Substitutions in a minibinder against acylphosphatase

The target was an acylphosphatase from an unclassified Limosilactobacillus: MLNYHFHVYGRVQGVGFRGTVYYTATKLGLTGFVRNENDGSVYIEIQGSAKAMQKFSDQLDRGMTPYARISKIEKTSGQLTDYRAFTIEY

The starting design was an 89-residue minibinder: MSREEAEEVFERLARILAEVLDVEEVDEERFGAGALPSSSGLYMYQFDLDGVPVTVFVFADGEVEVSSAFEITEEELERLLREIREALR

The site on the target comprised a glycine-rich loop (Arg11 to Gly16), the following helix (Phe17 to Tyr23), a second loop (Thr65 to Tyr67) and the chain's end around Ile88 and Tyr90. All structures and outcomes here were computed, not measured. Substitutions refer to the binder, and each candidate was built on the current lead, initially the starting design.

The first candidate was F59E/E65S/T73D. Strand residue Phe59 lay against target Arg18, Gly19, Ile88 and Tyr90. On the next strand, Glu65 hydrogen-bonded to the target backbone at Gly14 and Gly16 and formed a salt bridge with Arg18, while Thr73 had no lasting contact. Predicted binding to the target was lower, and the binder could not be placed reliably. Losing both the ring and the hydrogen-bonding carboxylate was a plausible cause.

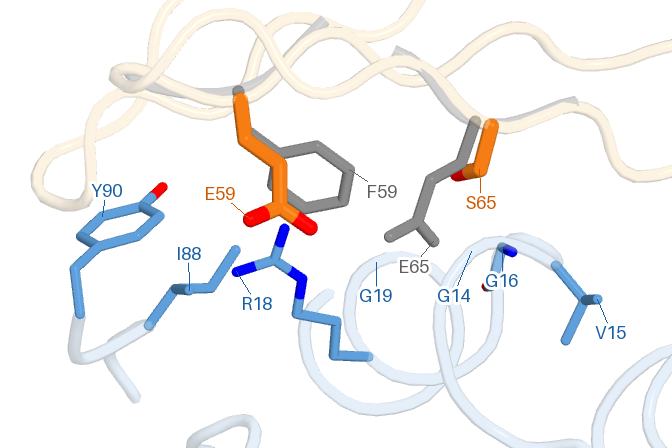
E65S and F59E overlaid on the earlier pose, with old side chains gray, new ones orange, and target residues, including Gly16, Arg18 and Tyr90, blue. In every panel, a dashed line is a polar contact in that particular model; the discussion ignores those that don't recur across predictions.

F57M/D61S/L77M changed Phe57, a strand residue covering target Gly16 and Gly19; Asp61, which touched target Tyr90; and Leu77, which had no steady partner. For this variant, predicted affinity declined, and no convincing complex emerged. Glycines leave backbone exposed, which a flat ring may cover better than flexible methionine.

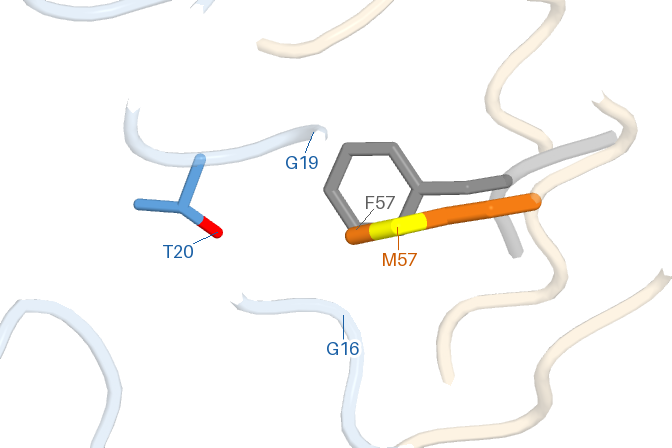
F57M beside target Gly16, Gly19 and Thr20.

I72Y replaced a loop residue that met target Tyr67 through packing and a backbone hydrogen bond. Versus the current lead, it was predicted to bind about equally well and was not kept. Tyr72 and now Leu77 touched target Tyr67, but backbone hydrogen bonds from binder positions 70 and 72 disappeared, perhaps cancelling any gain.

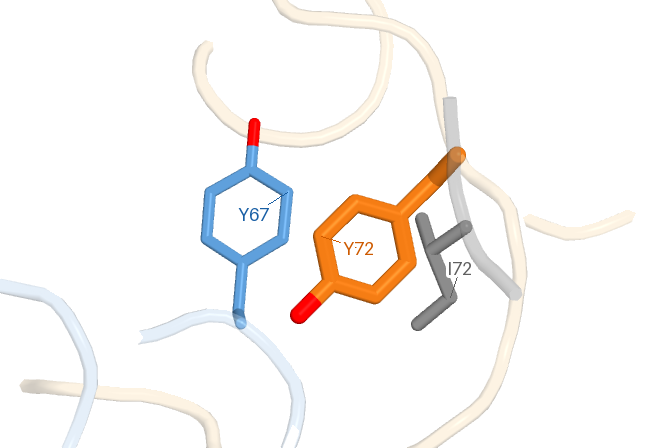
I72Y beside target Tyr67.

F59Y/D61W/E74W altered two neighbours of target Tyr90, along with helix residue Glu74, which paired with target Arg11. Computed binding was lower, with no dependable placement. Crowding by tryptophan or loss of the salt bridge could have been responsible.

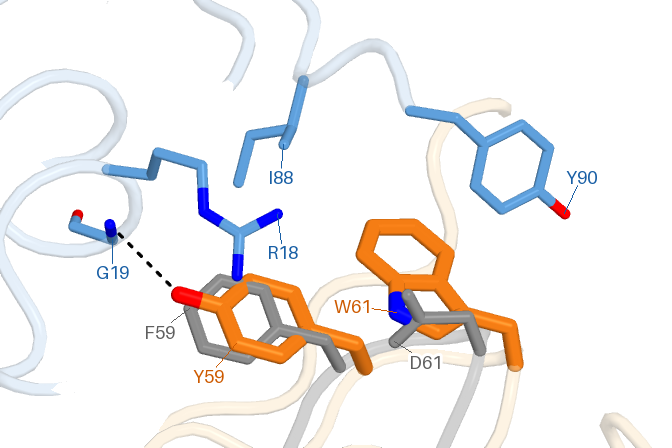
F59Y and D61W with target Arg18, Gly19, Ile88 and Tyr90.

L42F/E65D/I72K changed Leu42, a loop residue against target Tyr22 and Ile88, together with Glu65 at the target's glycine-rich loop and Ile72 at its Tyr67. Modelled affinity declined, and the contacts were uncertain. Aspartate keeps the charge but may be too short to reach the loop, though the other substitutions could also have mattered.

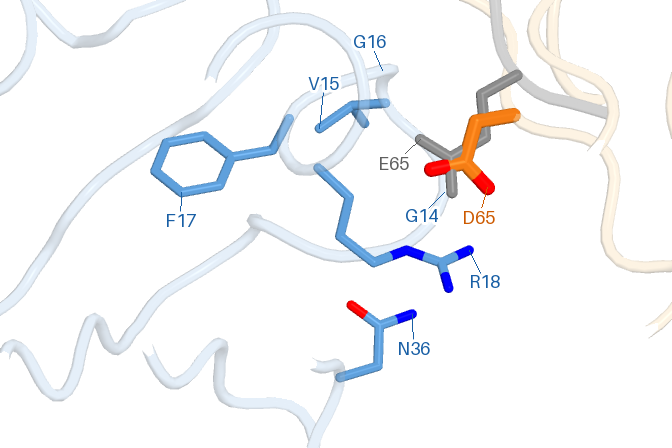
E65D with target Gly14 through Arg18 and Asn36.

F59Y/A69T/F70L involved Phe59 beside the target helix and two loop residues: Ala69 grazed target Pro66, and Phe70 made a backbone hydrogen bond to target Tyr67. This candidate was predicted to bind better and became the current lead. Tyr59 kept the ring's packing and added a hydrogen bond to the backbone of target Gly19, while Thr69 settled against Pro66. Leu70 retained its backbone bond, although Ile72 lost its own. Either new contact may have helped, and the result suggested that the tryptophans had been the burden in F59Y/D61W/E74W.

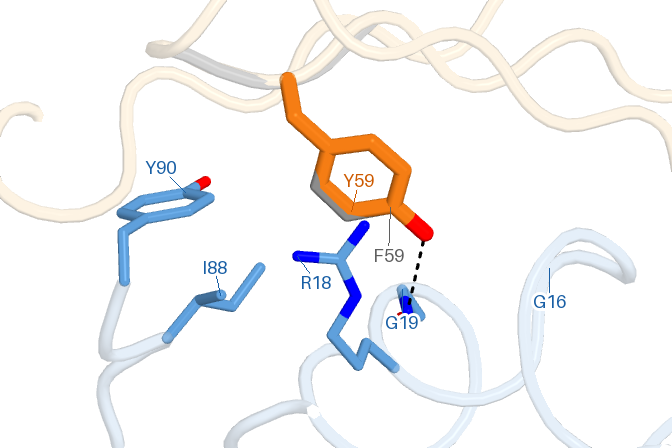
F59Y with target Gly16, Arg18, Gly19, Ile88 and Tyr90.

Y59H exchanged the tyrosine bonded to target Gly19 for a smaller, more polar ring. Predicted binding was lower, and the complex was poorly defined. Histidine probably could not match the packing of a six-membered ring against target Ile88 and Tyr90.

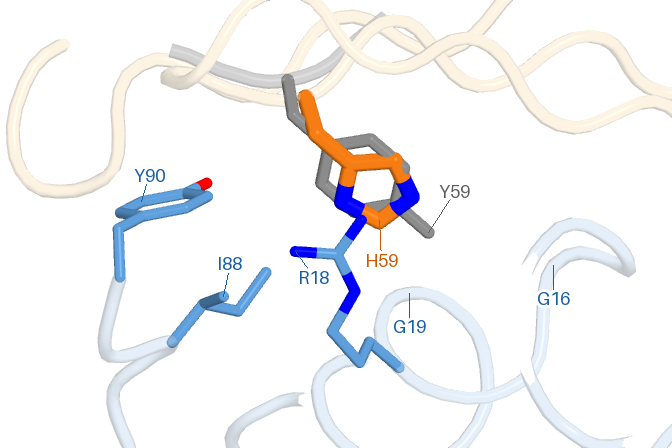
Y59H overlaid on the earlier pose, near target Arg18, Gly19, Ile88 and Tyr90.

S40R/E63Q/E65K replaced Ser40, a loop residue touching target Tyr22 and Tyr90, and the strand glutamates paired with target Arg18. Computed affinity declined sharply, leaving no trustworthy arrangement. Removing the acids and adding positive charge likely turned attraction to that arginine into repulsion.

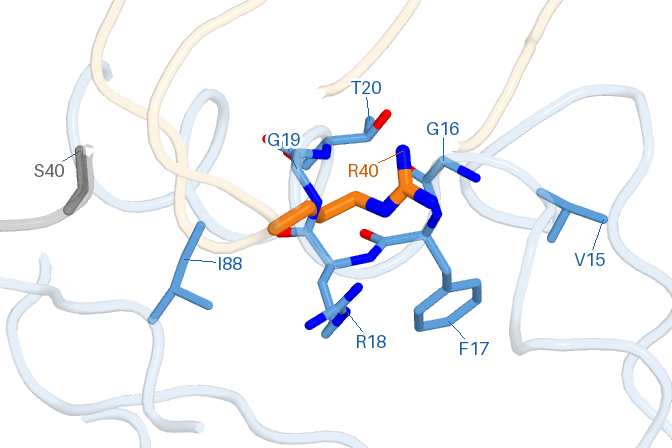
S40R overlaid on the earlier pose, with target Val15 through Thr20 and Ile88.

P37M/F57L/E65Y changed Pro37, which rested on target Tyr22, plus Phe57 and Glu65, both facing target glycines. Versus the current lead, it was predicted to bind far worse, with no settled orientation. Backbone amides suit a carboxylate, so bulky, neutral tyrosine may have fitted the glycine-rich loop poorly, although its effect was not isolated.

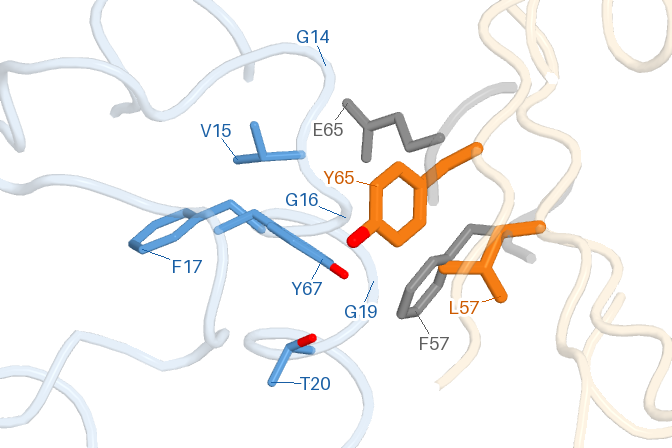
E65Y and F57L near target Gly14, Gly16, Gly19 and Thr20.

F10Q altered a residue in the binder's first helix that had no stable target contact. Predicted binding was about steady, and the substitution was not kept. Gln10 likewise stayed off the interface.

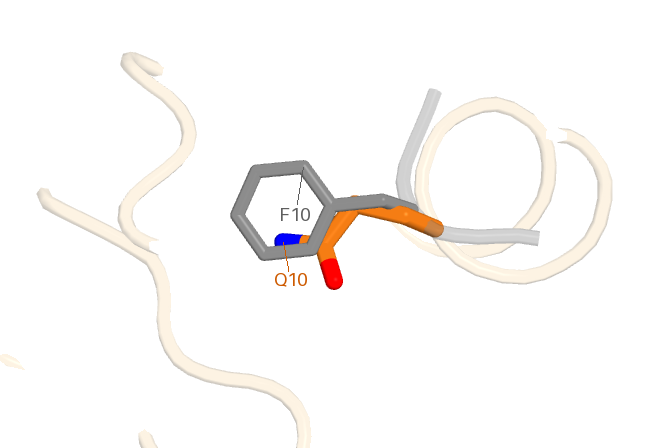
F10Q, with no target residue close enough to draw.

E28V/F31K/S67V combined two positions away from the interface with Ser67, a strand residue that only brushed target Val15 and Thr65 to Tyr67. Modelled affinity improved, making this the current lead. Val67 packed against target Gly16 and Thr65. Meanwhile, Ser40 lost its bond to target Tyr90, Phe57 its contact with Gly16, and Glu65 its salt bridge. A small, nonpolar residue that favors strands may have outweighed these losses, but the other substitutions could have contributed.

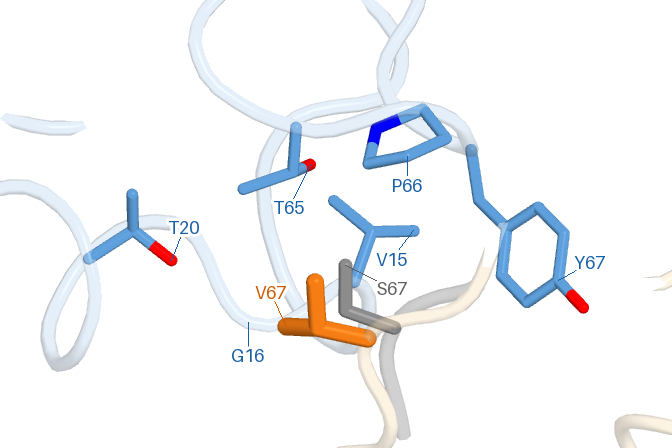
S67V with target Val15, Gly16, Thr20 and Thr65 through Tyr67.

E29Y replaced a glutamate in the binder's first strand that had no regular target partner. It was predicted to bind far worse than the current lead. Tyr29 had no partner either, so the contacts did not explain the drop.

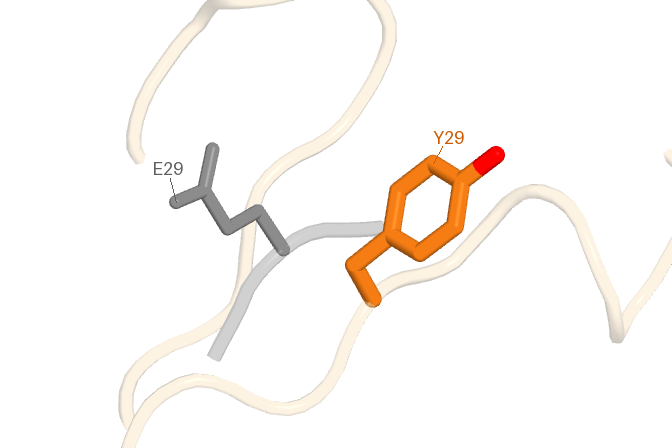
E29Y, with no target residue close enough to draw.

L70M changed the loop residue whose backbone bonded to target Tyr67. Computed binding was lower. Met70 kept that bond and Ser40 regained its bond to target Tyr90, leaving no evident cause among the contacts.

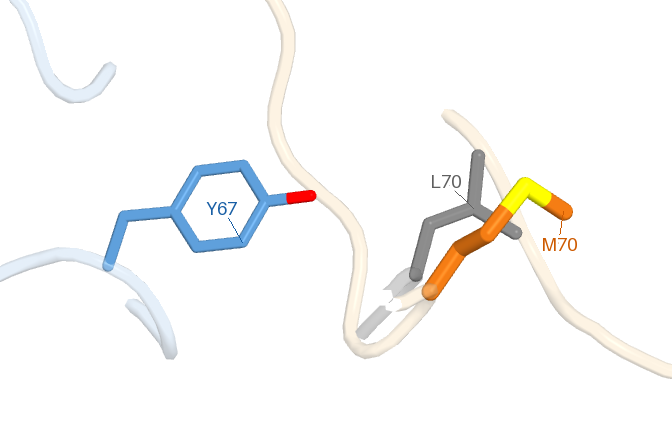
L70M beside target Tyr67.

Y59E put an acid in place of the ring lying against target Arg18, Gly19, Ile88 and Tyr90. Predicted affinity declined steeply, and no reliable complex was found. As with histidine, the likely cause was lost packing, for which a negative charge near the arginine apparently could not compensate.

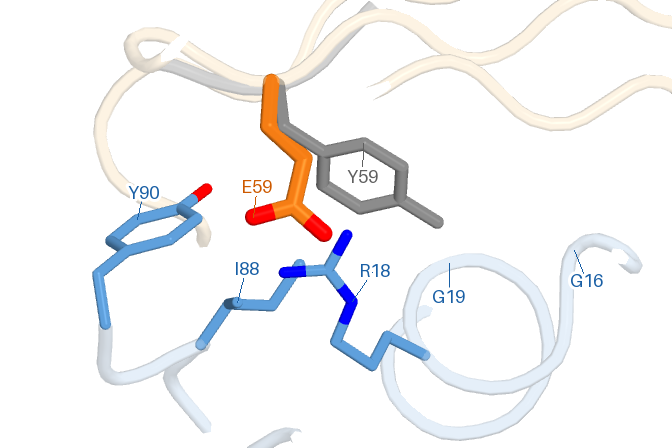
Y59E overlaid on the earlier pose, near target Arg18, Gly19, Ile88 and Tyr90.

V66L lengthened a strand residue that skimmed target Val15 and Tyr67. It was predicted to bind better and became the current lead. Leu66 still made only light contact, but Ser40 now packed against target Ile88 and hydrogen-bonded to its backbone, and Glu65 recovered its salt bridge with target Arg18. The benefit may have come indirectly, from a shift in how the binder sat.

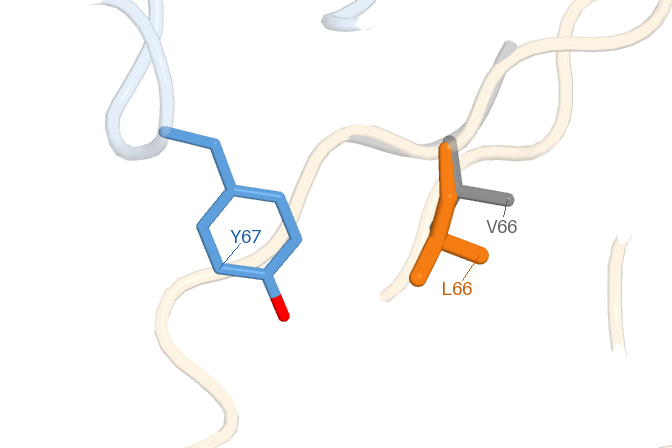
V66L beside target Tyr67.

F10Q was then made in this lead, where Phe10 still lacked a steady target contact. Predicted binding was higher, and the substitution was carried forward. Gln10 gained no contact to explain this. Its earlier neutral result suggested that the effect depended on the surrounding sequence.

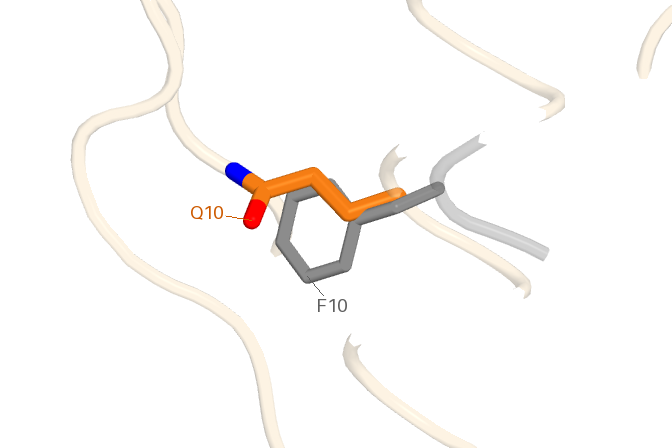
F10Q, with no target residue near enough to show.

F57Y/D61V/V67H changed Phe57, now against target Gly19 and Thr20; Asp61, against target Tyr90; and Val67, against target Gly16 and Thr65. Modelled affinity declined greatly, and the binder's position became uncertain. Larger, more polar side chains at 57 and 67 may have obstructed the close approach to the target's glycines.

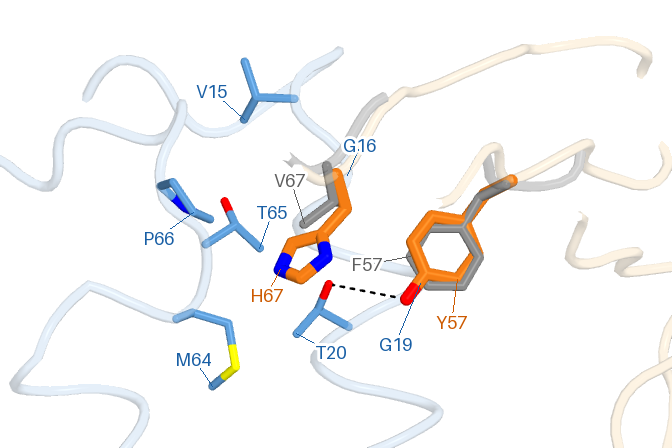
V67H and F57Y near target Gly16, Gly19, Thr20 and Thr65.

The best design carried F10Q/E28V/F31K/F59Y/V66L/S67V/A69T/F70L. It had a confidently modelled interface and was predicted to bind far better than the start.

Its sequence was: MSREEAEEVQERLARILAEVLDVEEVDVERKGAGALPSSSGLYMYQFDLDGVPVTVFVYADGEVELVSTLEITEEELERLLREIREALR

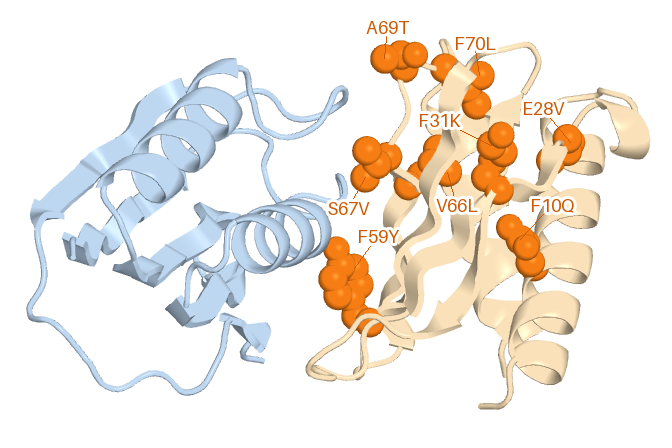
The final complex, with the target pale blue, the binder pale orange and the substituted side chains as orange spheres.

For this target, the predictions favored an aromatic ring at binder position 59, with tyrosine able both to pack among target Arg18, Ile88 and Tyr90 and to bond to the Gly19 backbone. They also favored keeping Glu65 at the glycine-rich loop and Phe57 over target Gly19, with compact Val67 and Thr69 against target Thr65 and Pro66, although these positions were only changed in combination. Near target Tyr67, leucine was preferred to valine at binder position 66 and to methionine at 70. The best design also retained nonpolar Leu36, Leu42 and Met44 around target Tyr22 and Tyr23, Ser40 at target Ile88, and Glu74 opposite target Arg11.

The predictions argued against histidine or glutamate at binder position 59 and, for unexplained reasons, tyrosine at 29. More tentatively, they disfavored positive charge facing target Arg18, a bulky polar residue at binder position 67, and replacing the binder's Asp61.